The target is a Hedgehog/Intein (Hint) domain-containing protein from Alphaproteobacteria, possibly represented here by a single domain.

Target sequence: MKPNTVGCVSGKTPQTGQYAPYANRDTGLLKGTTLLTLEGEMPVEFINVGDKVITRDSGITRILHIQRSTRLVHTIELAAGSLGHTRPERDVVLAGDQMCLIRDWRAQAMFGADRALVAARTLVDGEFIRDQGMQEQTLFQFFCDGPHILYADGLEVSTADGARARGQVLHAA

Starting minibinder, 65 residues: QPANLRPRRLRAGDHEVLAFVDEENNVGYRTVPYKDYIYYVRLSFDPETRLITGIKPLERRPASQ

The predicted pose of the binder on its target:
């Protein structure tokens, strides 16, 4: 280890300010959603700072910060299997701006690619993926050492500090 | 009368796809092969940016039939 960092990283003021820009986005996992951790699938409301989660892009990483809020959010319901091949594993609700990995015909149709991240609201089809409007929900935003792709009820979903642009082709990890 | 569709590029992030566009309704149509099927899909888009804002499957047909 080489001490070549200038400044007091560990001595900085409370870090809630650096996460505050994400608090008002319709991103994050809703109460009752399970996240894949090293200990198995855990409801998001029981996950603590320091817990290890499984990521698609980087293997295992730690949760460094969690923001919880209860407010009206744009809510999208995805029926079990609606994204193909048993994904999600059960009916799941997502915030409208939550970025999800698509790996089926949708990725080809929208991006000409095998895999891409898109906002949940873009996936609404009126049959199996339904817009439920604004509903009061409890959101959990998880932050790691940077952006990651997590597993939520079988869906691959981005952390709140991940890409916000419409459509991002995903490199093979 | 049937609408006349025009080929236009629609944007998805850094990528573009060619779709047959109904400019009056800001929707484009594409066919894409995936596995053993050809999918016919409708893409909604923002007319100012041409960014794709939605996707709906209209039909799926077996390939090579």
């Amino acid at each position: 280890m080489k001490p070549n960092t200038v400044g007091c990283v560990s001595g900085k003021t409370p870090q809630t300010g650096q996460y505050a820009p994400y608090a008002n986005r319709d991103t994050g996992l809703l109460k009752g959603t399970t996240l894949l951790t090293l200990e198995g699938e855990m409801p998001v409301e029981f996950i603590n700072v320091g817990d290890k989660v499984i990521t698609r892009d980087s293997g295992i990483t730690r949760i460094l910060h969690i923001q919880r809020s209860t407010r009206l959010v744009h809510t999208i319901e995805l029926a079990a299997g609606s994204l193909g091949h048993t994904r999600p594993e059960r009916d799941v609700v997502l915030a409208g701006d939550q970025m999800c990995l698509i790996r089926d015909w949708r990725a080809q149709a929208m991006f000409g690619a095998d895999r891409a991240l898109v906002a949940a609201r873009t996936l609404v089809d009126g049959e199996f993926i339904r817009d439920q409007g604004m509903q009061e929900q409890t959101l959990f935003q998880f932050f790691c050492d940077g952006p990651h792709i997590l597993y939520a009820d079988g869906l691959e979903v981005s952390t709140a500090d991940g890409a916000r642009a419409r459509g991002q082709v995903l490199h093979a990890a | 009368q049937p609408a006349n569709l025009r080929p236009r590029r629609l944007r998805a992030g850094d990528h573009e796809v060619l779709a047959f566009v109904d400019e009056e309704n800001n929707v484009g149509y594409r066919t894409v092969p995936y596995k053993d099927y050809i999918y016919y899909v409708r893409l909604s888009f923002d007319p100012e940016t041409r960014l794709i804002t939605g996707i709906k499957p209209l039909e799926r047909r077996p390939a090579s039939q």

The site comprises helical target residues, including W105, R106, Q108 to F111 and L123, and loop residues such as R103, D104, V124, D125 and E127. The binder faces it mainly with β-strands. Every mutation is in the binder, and residues numbered above 65 belong to the target.

All structures and outcomes here are computed predictions, with no laboratory measurement behind them. Each trial starts from the incumbent, the best design so far.

## Trial 1: Position 57

P57->A replaces a strand 5 proline that rests against target W105. Upon this mutation, the complex is predicted to form more readily, and the variant becomes the incumbent.

A57 still meets W105, while binder I55 gains contact with L123 and K56 with D125. Proline constrains the backbone, so removing it may let the strand settle against the target.

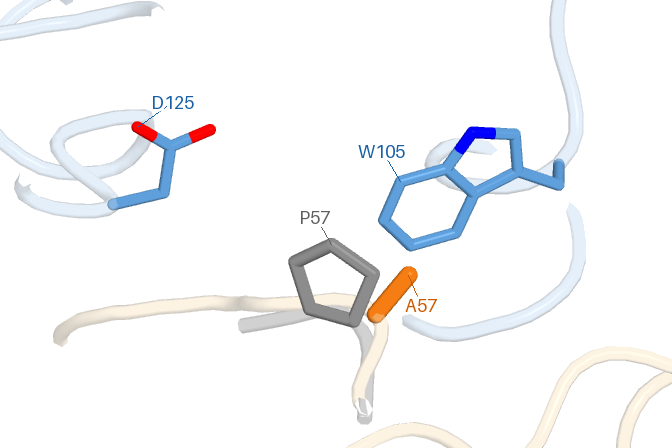
P57->A near target W105 and D125, with the old side chain gray, the new one orange and target residues blue. Only one of the repeated predictions is pictured each time, with dashes for its possible hydrogen bonds; the description keeps to bonds found in a majority of the models.

## Trial 2: Positions 12 and 34

In A12->H/Y34->K, the alanine touches target M110 and F111; the tyrosine lies against D104 and W105 and hydrogen-bonds to the R103 backbone. This binder is a far weaker predicted hit than the incumbent.

No reliable pose emerges. Histidine may crowd a small space, or lysine may be a poor substitute for the ring.

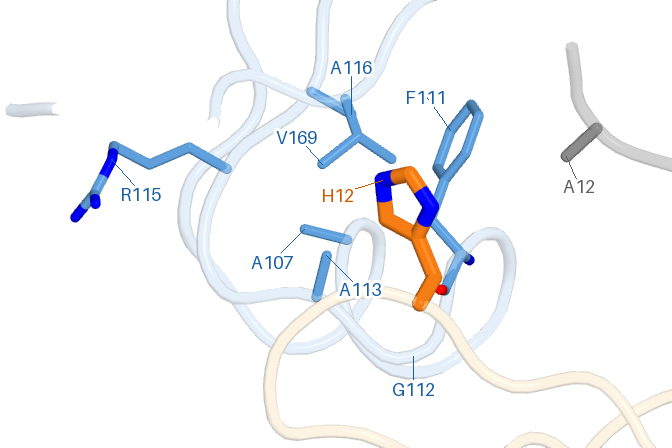
A12->H overlaid on the incumbent's pose, near target F111, G112 and V169.

## Trial 3: Positions 14 and 15

D14->N/H15->N changes a loop aspartate without lasting target contact and a strand 2 histidine touching target F111 and V169. Following these mutations, the binder is expected to bind more tightly, and both carry forward.

N15 keeps the F111 contact and hydrogen-bonds to the M110 backbone, while N14 grazes G167. Binder I55 gains a backbone hydrogen bond with V124, although G13 loses one with R166 and V41 leaves A109. The new bonds plausibly outweigh the losses, but neither mutation is tested alone.

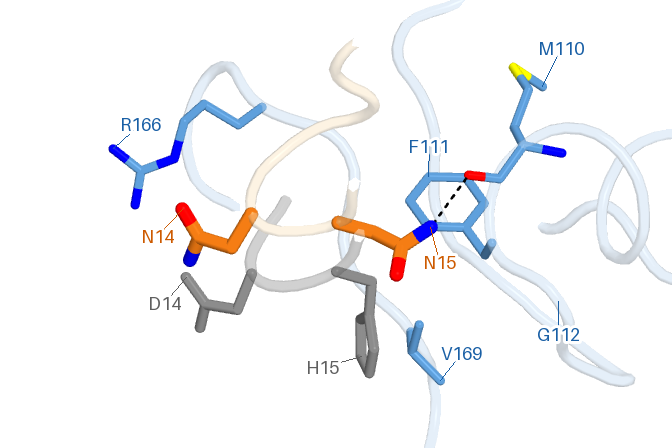
D14->N/H15->N near target M110, F111, R166 and V169.

## Trial 4: Positions 15 and 57

N15->S/A57->I alters the asparagine at target M110 and F111 and the alanine on W105. The variant is predicted to show far weaker binding than the incumbent.

Its placement is uncertain. Serine may be too short for the hydrogen bond, or isoleucine too bulky beside W105.

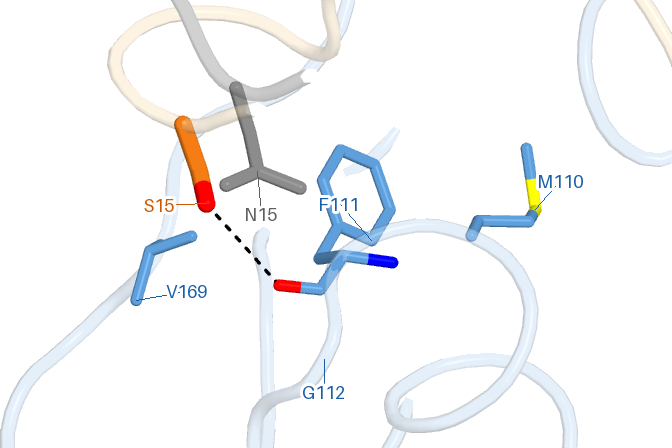
N15->S near target M110, F111 and G112.

## Trial 5: Positions 32 and 34

V32->W/Y34->W enlarges two strand 3 residues: the valine on target Q108 and A109, and the tyrosine spanning R103 to W105. Against the incumbent, this is predicted to make a much poorer binder.

The complex has no dependable model. Two indole rings may be more than this surface can accommodate.

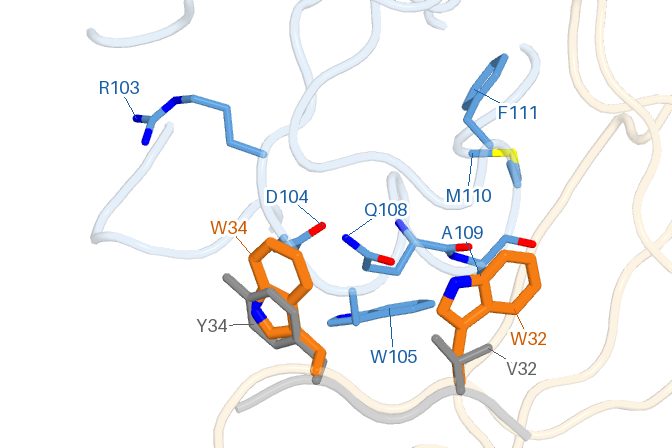
V32->W/Y34->W overlaid on the incumbent's pose, near target R103, W105, Q108 and A109.

## Trial 6: Positions 30 and 43

R30->T/L43->F replaces a strand 3 arginine that grazes target A109 and a strand 4 leucine that just reaches M110. Upon these mutations, the modelled complex forms more readily, giving a new incumbent.

T30 has no persistent target contact, while F43 sits against A109. The larger ring may fill a gap beside the helix, though removing arginine could also contribute.

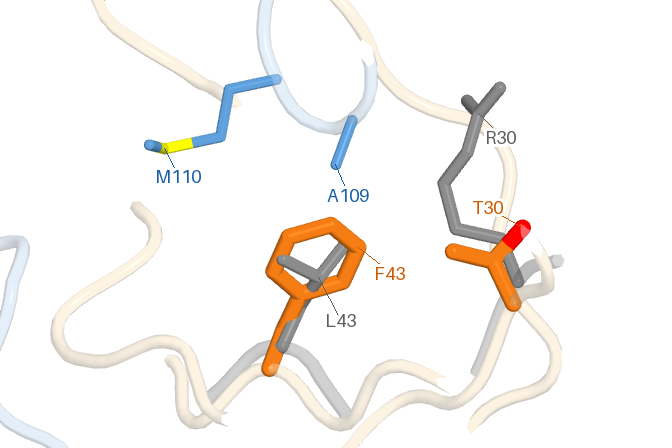
R30->T/L43->F near target A109 and M110.

## Trial 7: Positions 32 and 41

V32->D/V41->K puts charges in place of one valine on target Q108 and A109 and another on W105. The resulting binder is a far weaker predicted hit than the incumbent.

It cannot be placed with confidence. Burying charges against largely nonpolar surface probably costs too much lost hydration.

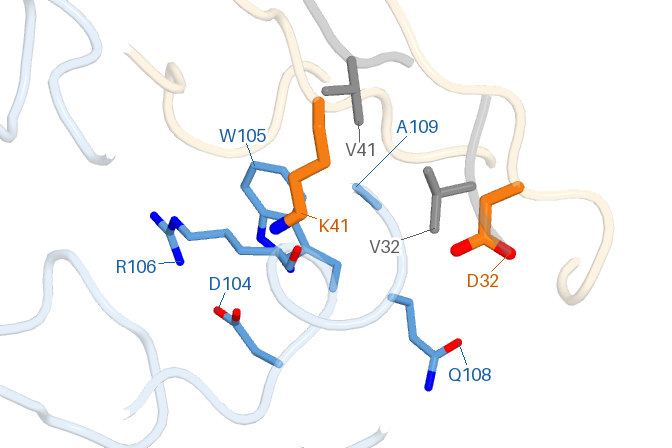
V32->D/V41->K overlaid on the incumbent's pose, near target W105, Q108 and A109.

## Trial 8: Positions 3 and 31

A3->E/T31->P changes a loop residue and a strand 3 residue, neither in regular contact with the target. Following this change, the binder is expected to bind much less tightly than the incumbent.

Neither replacement engages the target, yet binder N15 loses its hydrogen bond to M110. Proline lacks a backbone NH and may distort the sheet supporting the interface.

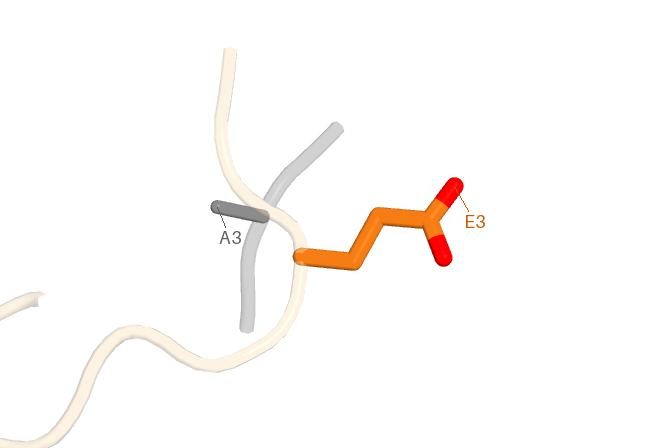
A3->E, with no target residue close enough to draw.

## Trial 9: Position 56

K56->R exchanges a lysine that touches target D125 and forms a salt bridge with E127. The variant's predicted binding is on par with the incumbent's, so lysine stays.

Arginine keeps both interactions and adds a hydrogen bond to the D125 backbone, without evident benefit. Either positive side chain seems to suit this acidic loop.

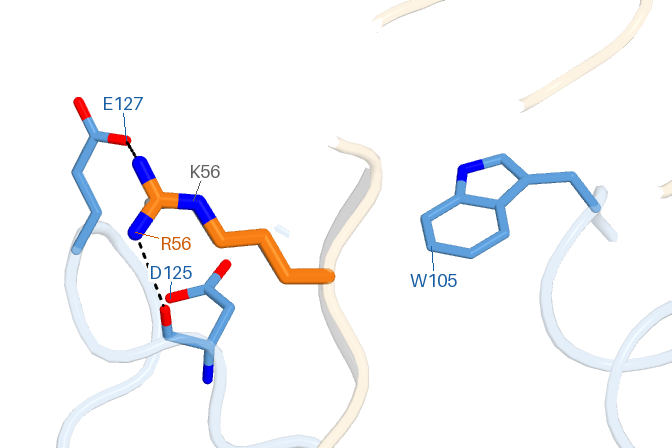
K56->R near target W105, D125 and E127.

## Trial 10: Positions 15 and 34

N15->T/Y34->F alters the side chains that hydrogen-bond to the target backbone at M110 and R103, respectively. Against the incumbent, the pair is predicted to leave a far poorer binder.

T15 only brushes M110 and F111, and binder V17 loses M110. F34 retains D104 and W105 but loses Q108 and, lacking a hydroxyl, the R103 bond. The missing hydrogen bonds likely matter, in unknown proportions.

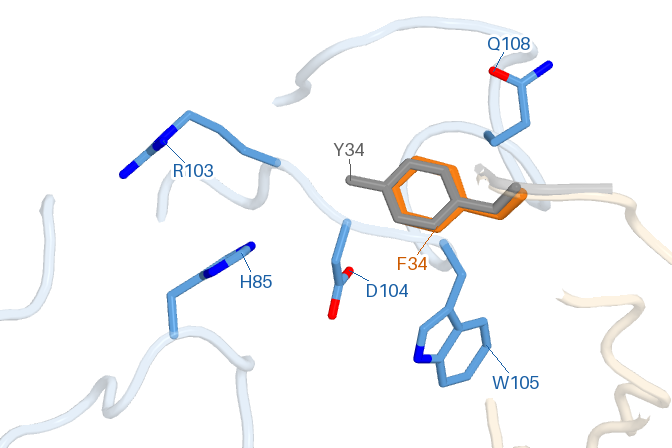
Y34->F near target R103, D104, W105 and Q108.

## Trial 11: Positions 34 and 39

Y34->N/Y39->R replaces two tyrosines on target W105, the first also contacting R103, D104 and Q108. Upon this exchange, the complex is predicted to form far less readily than the incumbent's.

No trustworthy arrangement results. Losing aromatic packing around the tryptophan is a plausible cause.

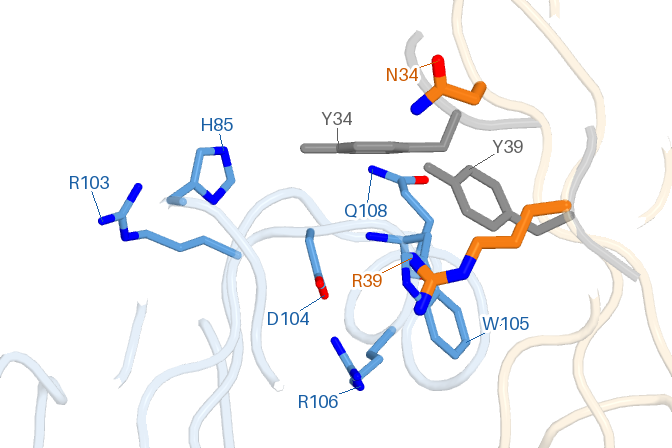
Y34->N/Y39->R overlaid on the incumbent's pose, near target R103, D104 and W105.

## Trial 12: Positions 15 and 56

N15->G/K56->N changes the asparagine at target M110 and F111 and the lysine at D125 and E127. This binder is computed to be a much weaker hit than the incumbent.

G15 makes no lasting contact, and binder V17 loses M110. N56 touches D125 and hydrogen-bonds to its backbone, but the E127 salt bridge is gone. Losses at either position could explain the drop.

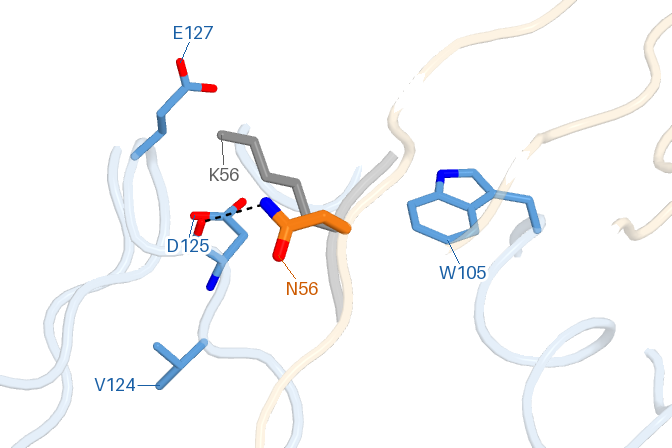
K56->N near target V124, D125 and E127.

## Trial 13: Positions 32 and 34

V32->Q/Y34->R puts flexible polar side chains where valine meets target Q108 and A109 and tyrosine meets R103 to W105 and Q108. Following these mutations, binding is expected to be far looser than the incumbent's.

The pose is unresolved. Together with earlier substitutions here, this suggests that both shape and nonpolar surface matter on strand 3.

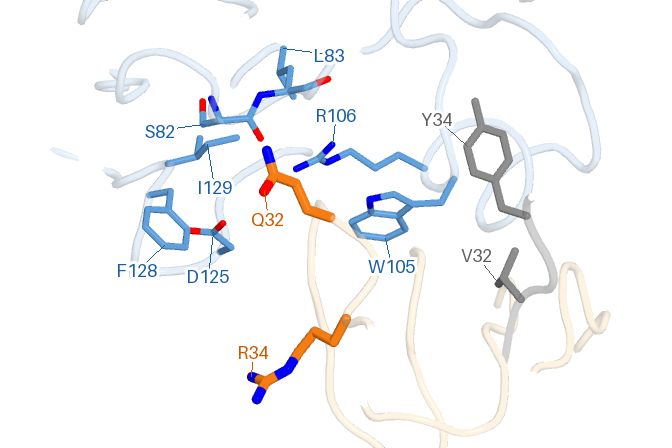
V32->Q/Y34->R overlaid on the incumbent's pose, near target W105, R106 and D125.

## Trial 14: Positions 15 and 35

N15->E/K35->A replaces the asparagine bonded to target M110 and a loop lysine that skims H85. The variant is expected to show much weaker binding than the incumbent.

Its contacts cannot be assigned reliably. Glutamate's charged side chain cannot donate a hydrogen bond to a backbone carbonyl, a possible explanation, although the lysine's share is unknown.

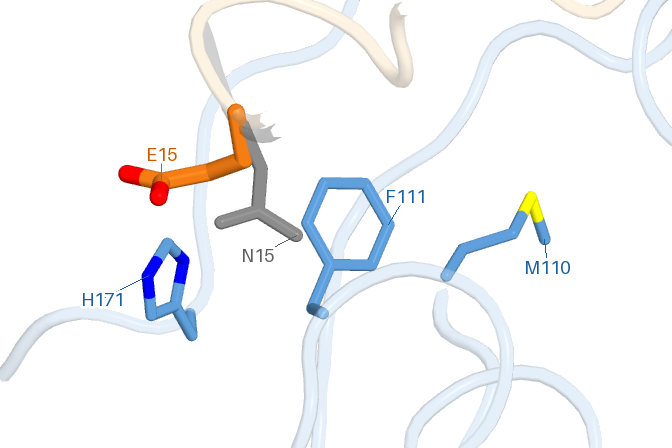
N15->E overlaid on the incumbent's pose, near target M110, F111 and H171.

## Trial 15: Positions 39 and 55

In Y39->L/I55->L, the tyrosine touches target W105; the isoleucine nestles among W105, R106, M110 and L123 and pairs its backbone with V124. Against the incumbent, the prediction is a far poorer binder.

L39 still meets W105, and L55 keeps all its partners except L123. Elsewhere, binder Y34 loses its R103 bond and Q108 contact, and I52 loses M110. Changes of shape seem to unsettle the wider interface even when hydrophobicity is preserved.

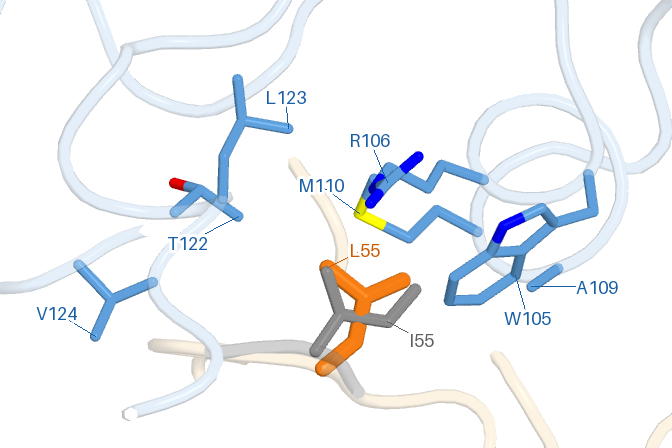
I55->L near target W105, R106, M110, L123 and V124.

## Trial 16: Positions 54 and 55

G54->Q/I55->K changes a glycine lightly touching target T122 and V124, and the isoleucine among W105, R106, M110 and L123. Upon these mutations, the modelled complex forms much less readily than the incumbent's.

No clear binding mode appears. Lysine may bury a charge, while glutamine may crowd the neighboring backbone pairing.

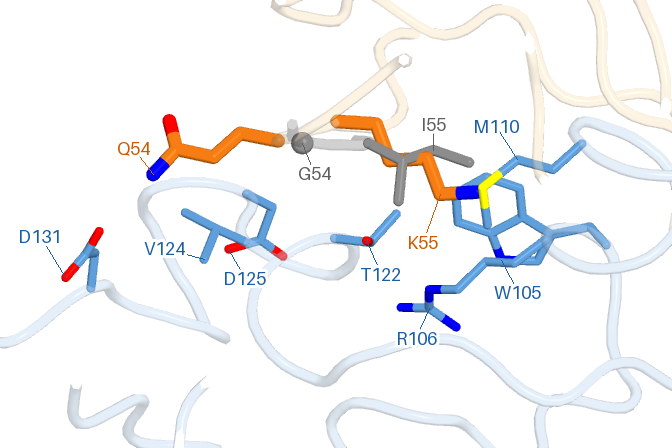
G54->Q/I55->K overlaid on the incumbent's pose, near target W105, M110, T122 and V124.

## Trial 17: Positions 14 and 43

N14->T/F43->I alters a loop asparagine, now without stable target contact, and the phenylalanine on target A109. This binder is a far weaker predicted hit than the incumbent.

Neither new residue holds a contact, and binder I55 loses L123. Isoleucine, like the original leucine at 43, probably lacks the ring's reach, though an effect from the loop remains possible.

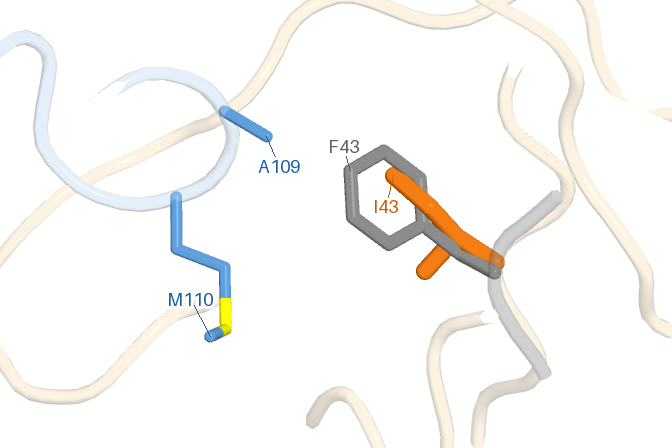
F43->I near target A109 and M110.

## Trial 18: Positions 43 and 55

F43->Y/I55->T introduces hydroxyls at the ring on target A109 and the position contacting W105, R106, M110 and L123. Following this change, the binder is predicted to hold far less tightly than the incumbent.

Its position on the target is doubtful. Threonine offers less nonpolar surface, and either hydroxyl might be buried without a partner.

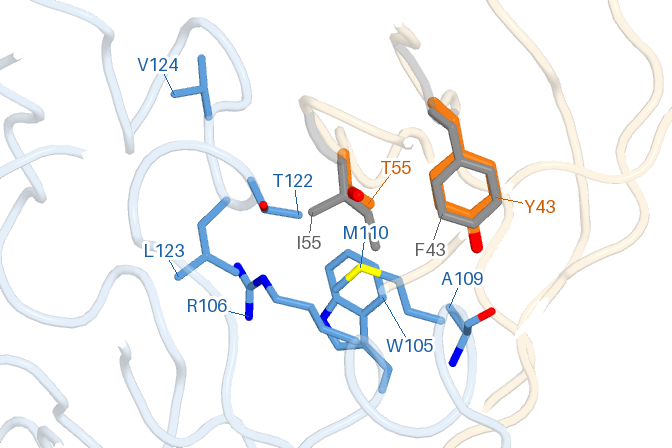
F43->Y/I55->T overlaid on the incumbent's pose, near target W105, A109, M110 and L123.

## Trial 19: Positions 39 and 54

Y39->D/G54->A replaces a tyrosine on target W105 and the glycine grazing T122 and V124. The variant is predicted to show far weaker binding than the incumbent.

No convincing pose is found. Aspartate probably covers tryptophan poorly, and even a methyl group may crowd position 54.

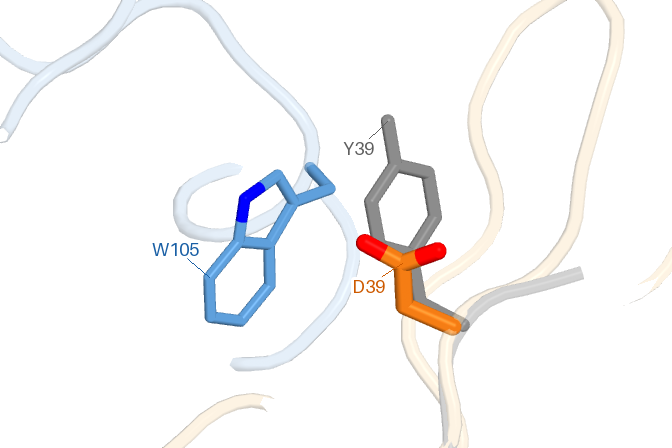
Y39->D overlaid on the incumbent's pose, near target W105.

## The resulting design

The best design comes from trial 6 and carries D14->N/H15->N/R30->T/L43->F/P57->A. It is predicted to bind far better than the start, with a confidently modelled interface.

Final sequence: QPANLRPRRLRAGNNEVLAFVDEENNVGYTTVPYKDYIYYVRFSFDPETRLITGIKALERRPASQ

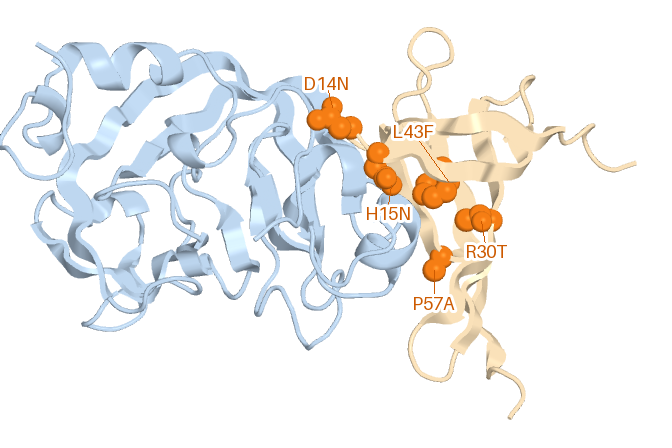
The final complex, with the target pale blue, the binder pale orange and side chains that differ from the start as orange spheres.

The predictions favor a sheet with closely fitted nonpolar side chains. Binder Y34, Y39, V41, I55 and A57 surround target W105, while V32 and F43 cover A109, and A12, V17 and I52 meet M110. The preferred pattern is aromatic at 34, 39 and 43, valine at 32 and 41, isoleucine at 55, and small at 12, 54 and 57.

Around this core, they favor hydrogen bonds to the target backbone: the N15 amide to M110, the Y34 hydroxyl to R103, and the I55 backbone to V124. Lysine or arginine at 56 complements target E127.

Because most mutations come in pairs, individual preferences remain inferences. On that evidence, the predictions favor keeping charges and oversized rings out of the core, keeping proline out of the strands, and avoiding even conservative swaps that sacrifice the hydrogen bonds at 15 and 34 or the fit at 55.